Biochemist: The target is an HTH lysR-type domain-containing protein from Paraburkholderia, possibly just one domain of it: MDQFKEVELFIEVAESGNISRAAEALDLSISAASRYLAAIEARLGVQLIRCNTRSLFLTEAGAEFHRRCKSVLTDLREAEAVAKKL

The starting nanobody, numbered sequentially, is: QVQLQESGGGLVQPGGSLRLSCAASGSISFLSPVGWYRQPPGKQREWVATISGYDPPEYADSVKGRFAISRDNAKNTVYLQMNDLKPEDTAVYYCNAKTRRGESWGQGTQVTVSS

Backbone model:
């Protein structure tokens, strides 16, 4: 399972608040997106996302993981920008 | 292919402000670049601003400090706040998204800055 794809899907769910929209944004079926979310949560041993009948929310662990993912992506983009200038 | 619809254009006096909106018909990845372009009368389309993921927004030199691009991921909408408008800002403004399915353009919204 592609760990970057799992993280990318998690980010899309966190930012949109909707797994169906996240799946559409990444050209995935809803079932595939659900499997990616299950895989990352299993790998980390924590629940990141919680659903009720109407809404999808981040858990406390999910919110912290999301914050850390933002920092990682920012640093990656800075590294790419530096490389482009060389 | 995602359909984009601009709104918020109009006639405004120099020094005035407008906020343009770009609503997408389908979901666009948070990481996909979305931006604004404009075509002044009798001139070629030129880049104005881009927002992509968590990167800082980027702007053309001619609009830096006056224009601000932002996005509302929950509403699937991108905005362009235009302040201190000048006659040179008169143009048709286009929204653009570079998605996995290809590049999409809106139909444009007219902004006219005239006394």
């Amino acid at each position: 399972m592609d760990q970057f794809k799992e993280v990318e899907l998690f980010i899309e769910v966190a930012e949109s608040g909707n797994i169906s929209r996240a799946a559409e944004a990444l050209d995935l079926s809803i079932s595939a997106a659900s499997r990616y979310l299950a895989a990352i949560e299993a790998r980390l041993g924590v629940q990141l996302i919680r659903c009720n009948t109407r809404s999808l929310f981040l858990t406390e662990a999910g919110a912290e993981f999301h914050r850390r993912c933002k920092s990682v992506l920012t640093d990656l983009r800075e590294a790419e920008a530096v490389a482009k200038k060389l | 292919q995602v359909q984009l619809q601009e709104s918020g254009g109009g006639l405004v006096q120099p020094g005035g402000s407008l906020r343009l909106s770009c609503a997408a018909s389908g979901s666009i990845s948070f990481l996909s670049p979305v931006g604004w372009y404009r075509q002044p009368p009798g001139k070629q389309r030129e880049w104005v601003a881009t927002i992509s993921g968590y990167d800082p927004p980027e702007y053309a030199d001619s609009v830096k400090g006056r224009f601000a691009i932002s996005r509302d991921n929950a509403k699937n909408t991108v905005y362009l706040q235009m302040n201190d408008l000048k006659p040179e800002d008169t143009a048709v403004y286009y929204c653009n998204a570079k998605t996995r399915r290809g590049e999409s353009w809106g139909q444009g919204t007219q902004v006219t800055v005239s006394s």

Structural biologist: Every structure and outcome here is a model's prediction, and none is an experimental measurement.

Biochemist: Tell me if Ser27Arg + Ser29Lys, in the nanobody's CDR1, compromises binding.

Structural biologist: Yes, predicted binding is compromised, so the start remains the working design. Two small polar side chains become long and positive, but neither version docks convincingly, so contacts can't explain the loss.

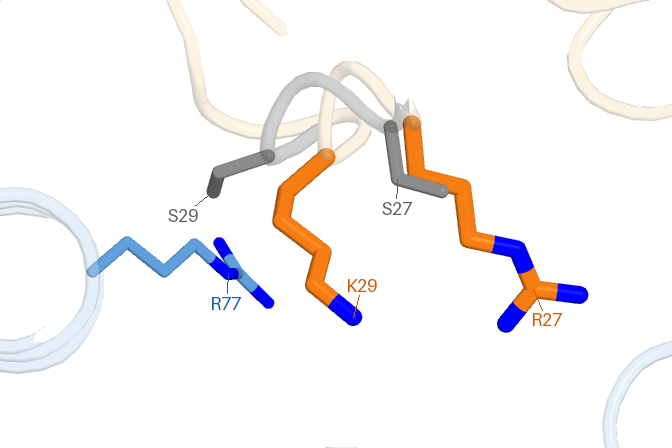
Ser27Arg + Ser29Lys near target Arg77, with the old binder laid onto the new pose, old side chains in gray, new ones in orange and target residues in blue. These views use one predicted model apiece and draw its polar contacts as dashes; the discussion ignores those that don't recur across predictions.

Biochemist: Does Phe30Leu, also in CDR1, weaken or strengthen binding?

Structural biologist: It weakens it in the model and is dropped. Leucine is hydrophobic too, only without the flat ring. With both placements uncertain, I can't say what that ring contributes.

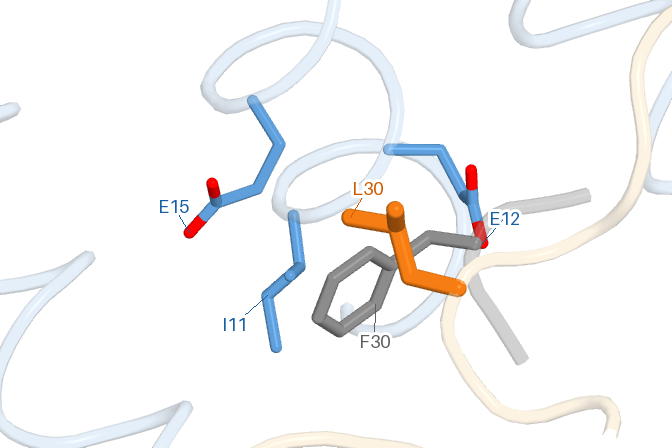
Phe30Leu with target Ile11, Glu12 and Glu15.

Biochemist: Any binding benefit from Ser27Tyr + Arg101Tyr?

Structural biologist: None; the pair is a predicted liability, and we keep the start. It adds rings to CDR1 and CDR3 and removes a positive charge, but again there is no dependable structure to interpret.

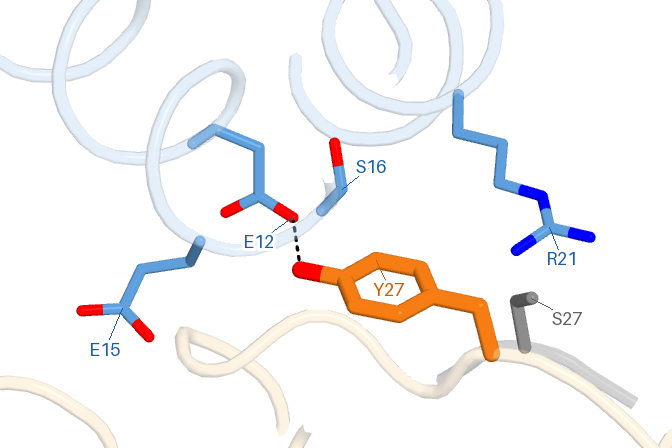
Ser27Tyr with target Glu12, Glu15, Ser16 and Arg21, the old binder laid onto the new pose.

Biochemist: Tell me if Arg100Lys in CDR3 compromises binding.

Structural biologist: No, predicted binding is about the same, and arginine stays. Lysine preserves the charge, though a tie between two designs that can't be reliably placed teaches little.

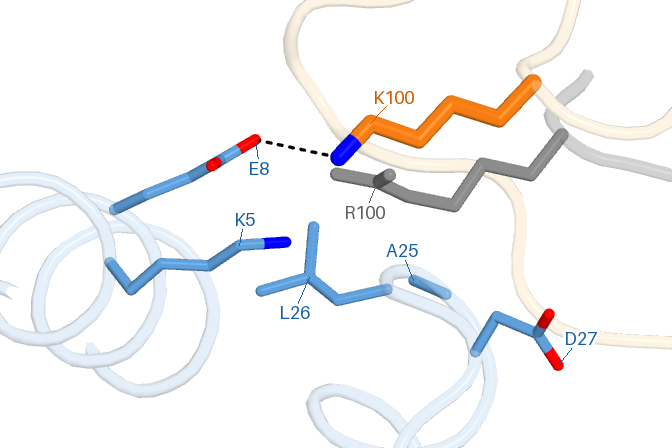
Arg100Lys with target Lys5, Glu8, Ala25, Leu26 and Asp27.

Biochemist: Does Ser29Ala + Asp55Trp weaken or strengthen binding?

Structural biologist: It's predicted to strengthen it, and this becomes the working design. The nanobody now settles into a credible position. Its Ala29 rests against target Ala25, while Trp55 in CDR2 lies across target Leu73, Thr74 and Arg77 and hydrogen-bonds to that threonine. A broad ring can cover nonpolar helix surface that aspartate cannot, but the substitutions arrive together, so neither gets sole credit.

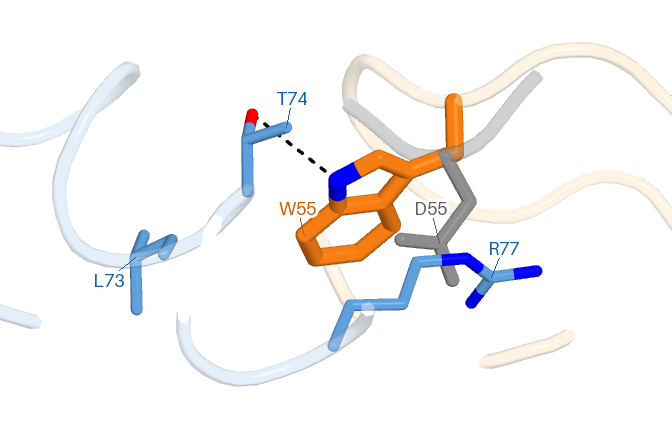
Asp55Trp with target Leu73, Thr74 and Arg77.

Biochemist: Any binding benefit from Ala29Leu?

Structural biologist: None, it's a computed liability, so alanine stays. The binder's methyl group sits against target Ala25, and with leucine the docking becomes uncertain. I infer there is little room there.

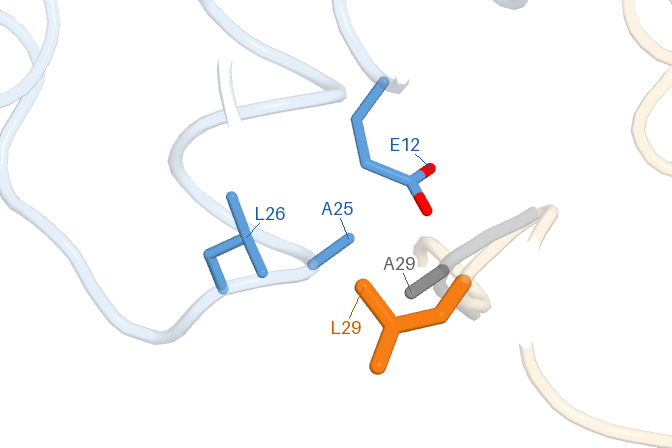
Ala29Leu with target Glu12, Ala25 and Leu26.

Biochemist: Tell me if Tyr54Glu in CDR2 compromises binding.

Structural biologist: Yes, severely in the prediction, and it's discarded. The binder's Tyr54 hydrogen-bonds to target His66 and leans on Lys70, whereas the glutamate version has no trustworthy placement. An acid might seem a natural partner for lysine, but this site probably needs a ring against the lysine's hydrocarbon stem.

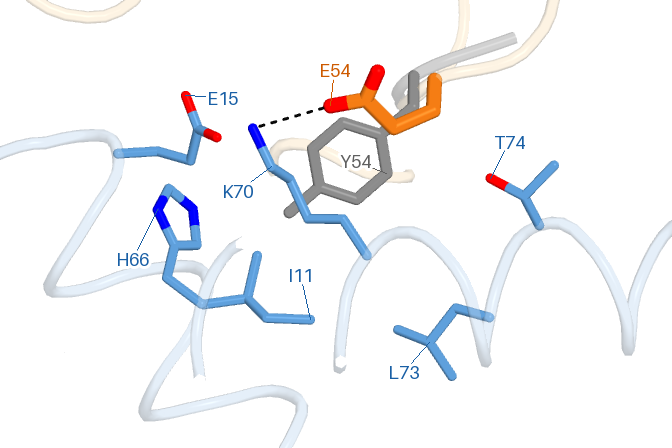
Tyr54Glu with target Ile11, Glu15, His66, Lys70, Leu73 and Thr74.

Biochemist: Does Leu31Arg + Arg101Gly weaken or strengthen binding?

Structural biologist: It weakens predicted binding greatly, so neither is kept. In the working design, Leu31 of CDR1 touches target Leu73, and Arg101 forms a salt bridge with target Asp27. The variant puts a charge at a greasy contact, deletes the bridging side chain and no longer docks clearly. Either change could be responsible.

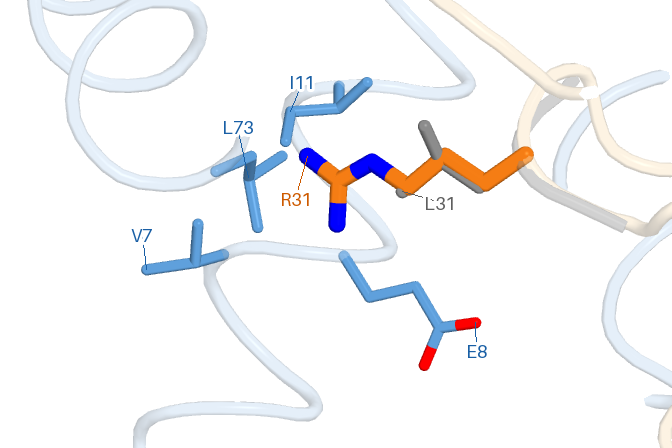
Leu31Arg with target Val7, Glu8, Ile11 and Leu73, the variant laid onto the earlier design's pose.

Biochemist: Any binding benefit from Ser27Val?

Structural biologist: No predicted benefit and no harm, so serine stays. Both side chains nestle against target Glu24 and Ala25. The variant adds backbone hydrogen bonds, from binder Val27 to target Glu24 and from binder Leu31 to target Glu12, yet the extra contacts bring no clear gain.

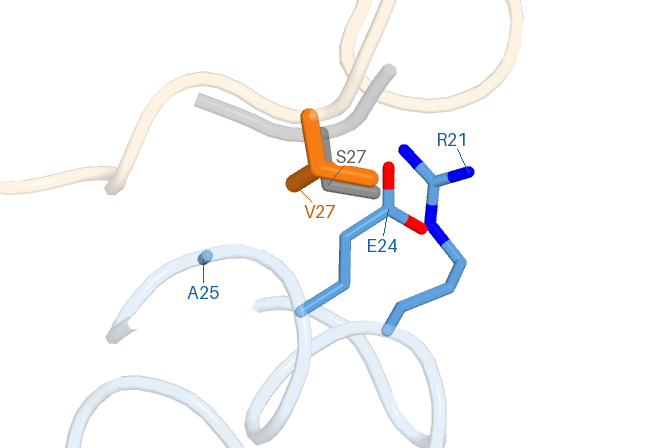
Ser27Val with target Arg21, Glu24 and Ala25.

Biochemist: Tell me if Arg100Thr compromises binding.

Structural biologist: Yes, the model has binding compromised, and we retain arginine. The binder's Arg100 makes a salt bridge with target Glu8, although it also sits near the like-charged target Lys5. With threonine, the placement is in doubt. A long positive side chain seems worth that repulsion, which would fit the earlier tie with lysine.

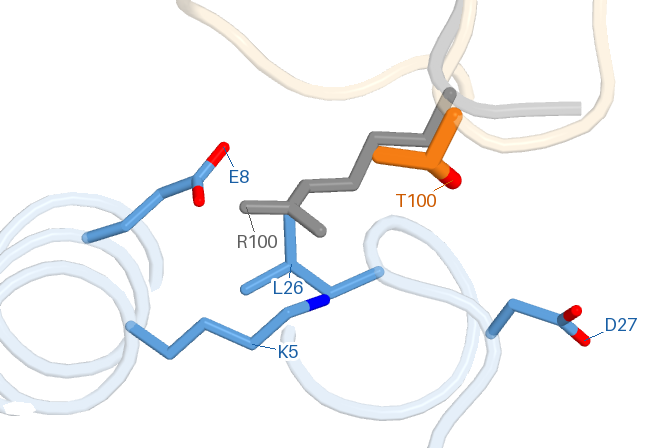
Arg100Thr with target Lys5, Glu8, Leu26 and Asp27.

Biochemist: Does Tyr54Phe weaken or strengthen binding?

Structural biologist: It strengthens modelled binding and joins the working design. Removing the hydroxyl costs the hydrogen bond to target His66, but the ring now presses against target Ile11 as well as His66 and Lys70. Taken with the glutamate result, this suggests the site values nonpolar contact over a polar partner.

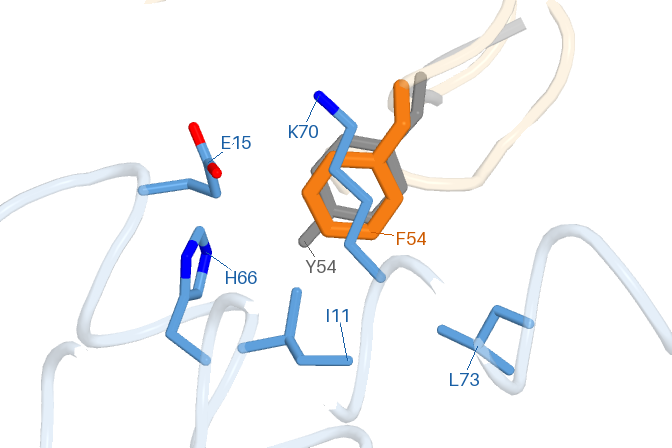
Tyr54Phe with target Ile11, Glu15, His66, Lys70 and Leu73.

Biochemist: Any binding benefit from Gly26Pro + Ala29Val in CDR1?

Structural biologist: None; they're expected to hurt, and both are dropped. Beforehand, binder Gly26 only grazes target Glu24 and binder Ala29 meets target Ala25. Afterwards there is no reliable arrangement. Proline restricts the backbone, and valine may crowd position 29 as leucine seems to, but this trial can't separate those effects.

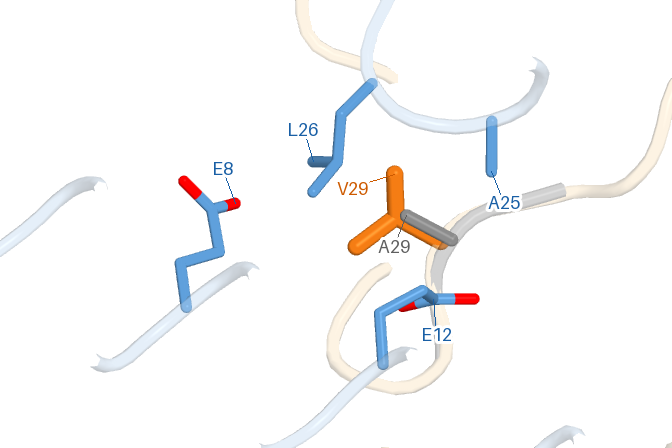
Ala29Val with target Glu8, Glu12, Ala25 and Leu26.

Biochemist: Tell me if Gly26Leu compromises binding.

Structural biologist: It doesn't; it strengthens predicted binding and is carried forward. Leucine lies along target Glu24, which glycine scarcely reaches. Binder Ser27 also gains a backbone hydrogen bond to that glutamate, and binder Arg101 bonds to the glutamate's backbone. The leucine may cover the nonpolar part of its side chain and help seat both loops.

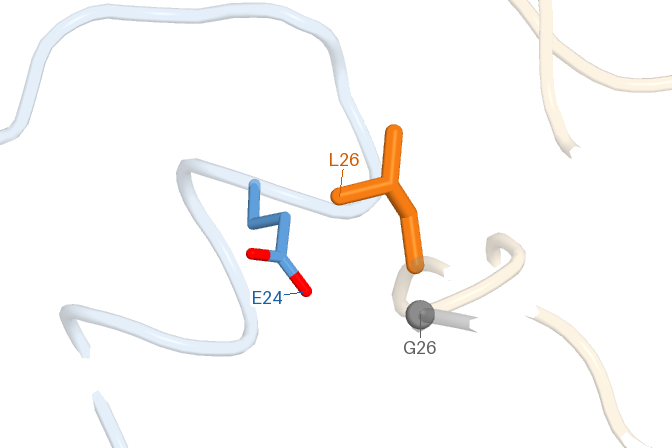
Gly26Leu with target Glu24.

Biochemist: Does Ser27Tyr + Phe30Ser weaken or strengthen binding?

Structural biologist: It weakens it, by the prediction, so the working design is unchanged. Binder Ser27 hydrogen-bonds to target Arg21 and Glu24. Tyrosine gives up those bonds for one to Glu12, and contacts Ser16, Arg21 and Ala25. At binder position 30, serine keeps the backbone bond to target Glu12 and adds another, but loses phenylalanine's contact with Glu15.

Biochemist: Does the rest of the interface shift?

Structural biologist: Yes. Binder Ala29 moves from target Ala25 to Glu12, and binder Leu31 gains contacts with target Glu8 and Glu12. In CDR2, Phe54 leaves target His66 and Trp55 loses its bond to target Thr74. The new contacts apparently don't repay the losses, though I can't pin that on one substitution.

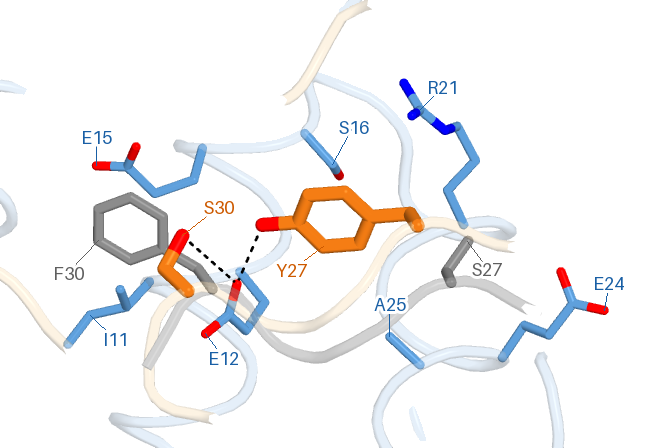
Ser27Tyr + Phe30Ser with target Ile11, Glu12, Glu15, Ser16, Arg21, Glu24 and Ala25.

Biochemist: Any binding benefit from Ile28Tyr + Arg100His?

Structural biologist: None. It's a major predicted liability and is set aside. Ile28 in CDR1 just brushes target Glu12 and Ala25, while binder Arg100 pairs with target Glu8 and rests on the target's Leu26. The variant can't be placed with confidence. Histidine is shorter and mostly neutral, so it probably can't sustain the salt bridge, but the bulky tyrosine may contribute too.

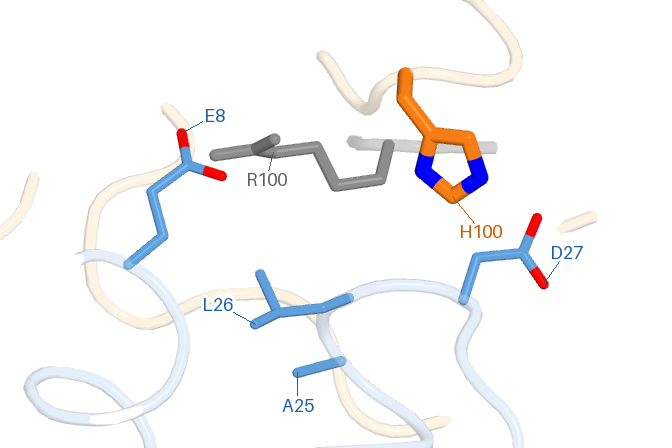
Arg100His with target Glu8, Ala25, Leu26 and Asp27, the variant laid onto the earlier design's pose.

Biochemist: Tell me if Leu26Val in the binder compromises binding.

Structural biologist: Yes, computed binding is weaker, so leucine stays. Both residues contact target Glu24, which leaves the difference unexplained. Leucine's longer reach may matter.

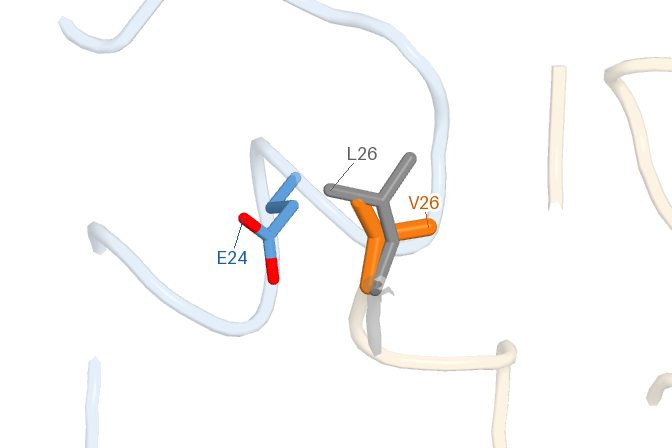
Leu26Val with target Glu24.

Biochemist: Does Ser52Glu in CDR2 weaken or strengthen binding?

Structural biologist: It strengthens it in the model and enters the working design. Serine hardly reaches target Arg77, whereas glutamate has the length and charge to form a salt bridge with it. Binder Leu31 also gains contact with target Ile11 and a backbone hydrogen bond to Glu12, so the benefit may extend beyond the ion pair.

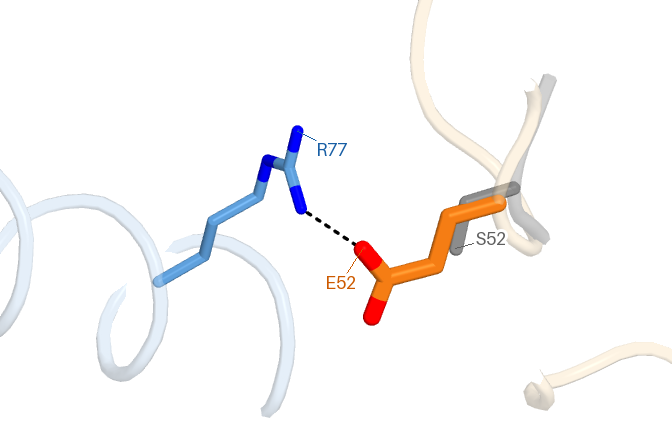
Ser52Glu with target Arg77.

Biochemist: Which design comes out best overall?

Structural biologist: The one carrying Gly26Leu + Ser29Ala + Ser52Glu + Tyr54Phe + Asp55Trp. It's predicted to bind far better than the start, though the interface is modelled with only moderate confidence. Its sequence is: QVQLQESGGGLVQPGGSLRLSCAASLSIAFLSPVGWYRQPPGKQREWVATIEGFWPPEYADSVKGRFAISRDNAKNTVYLQMNDLKPEDTAVYYCNAKTRRGESWGQGTQVTVSS

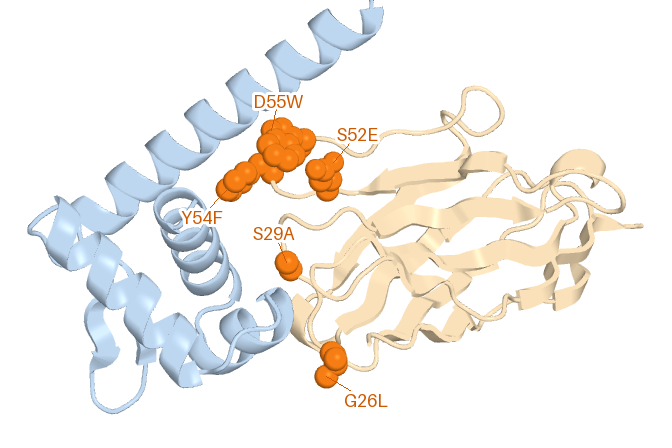
The whole final complex, with the target pale blue, the binder pale orange and side chains that differ from the start as orange spheres.

Biochemist: So what does this target want from a binder?

Structural biologist: The predictions favor nonpolar cover for its helices. Binder Phe54 sits on target Ile11, His66 and Lys70, binder Trp55 on target Leu73, Thr74 and Arg77, and binder Leu31 on target Ile11 and Leu73.

In CDR1, they favor leucine at 26 against target Glu24, a compact residue at 27, alanine at 29 against target Ala25, and phenylalanine at 30 against target Glu15. The backbone at 30 and 31 hydrogen-bonds to target Glu12, while binder Ser27 and framework Asn73 and Asn76 bond to target Arg21.

Complementary charges complete the interface: binder Glu52 and Glu58 pair with target Arg77, binder Arg100 with target Glu8, and binder Arg101 with target Asp27.

Biochemist: And what should a designer avoid?

Structural biologist: The predictions disfavor an acid at binder position 54, leucine at 29 or 30, valine at 26 and threonine at 100. Bulky residues at 27 or 28, proline at 26, a charge at 31 and loss of Arg101 also look risky, although those appear only in paired substitutions, where the blame can't be assigned.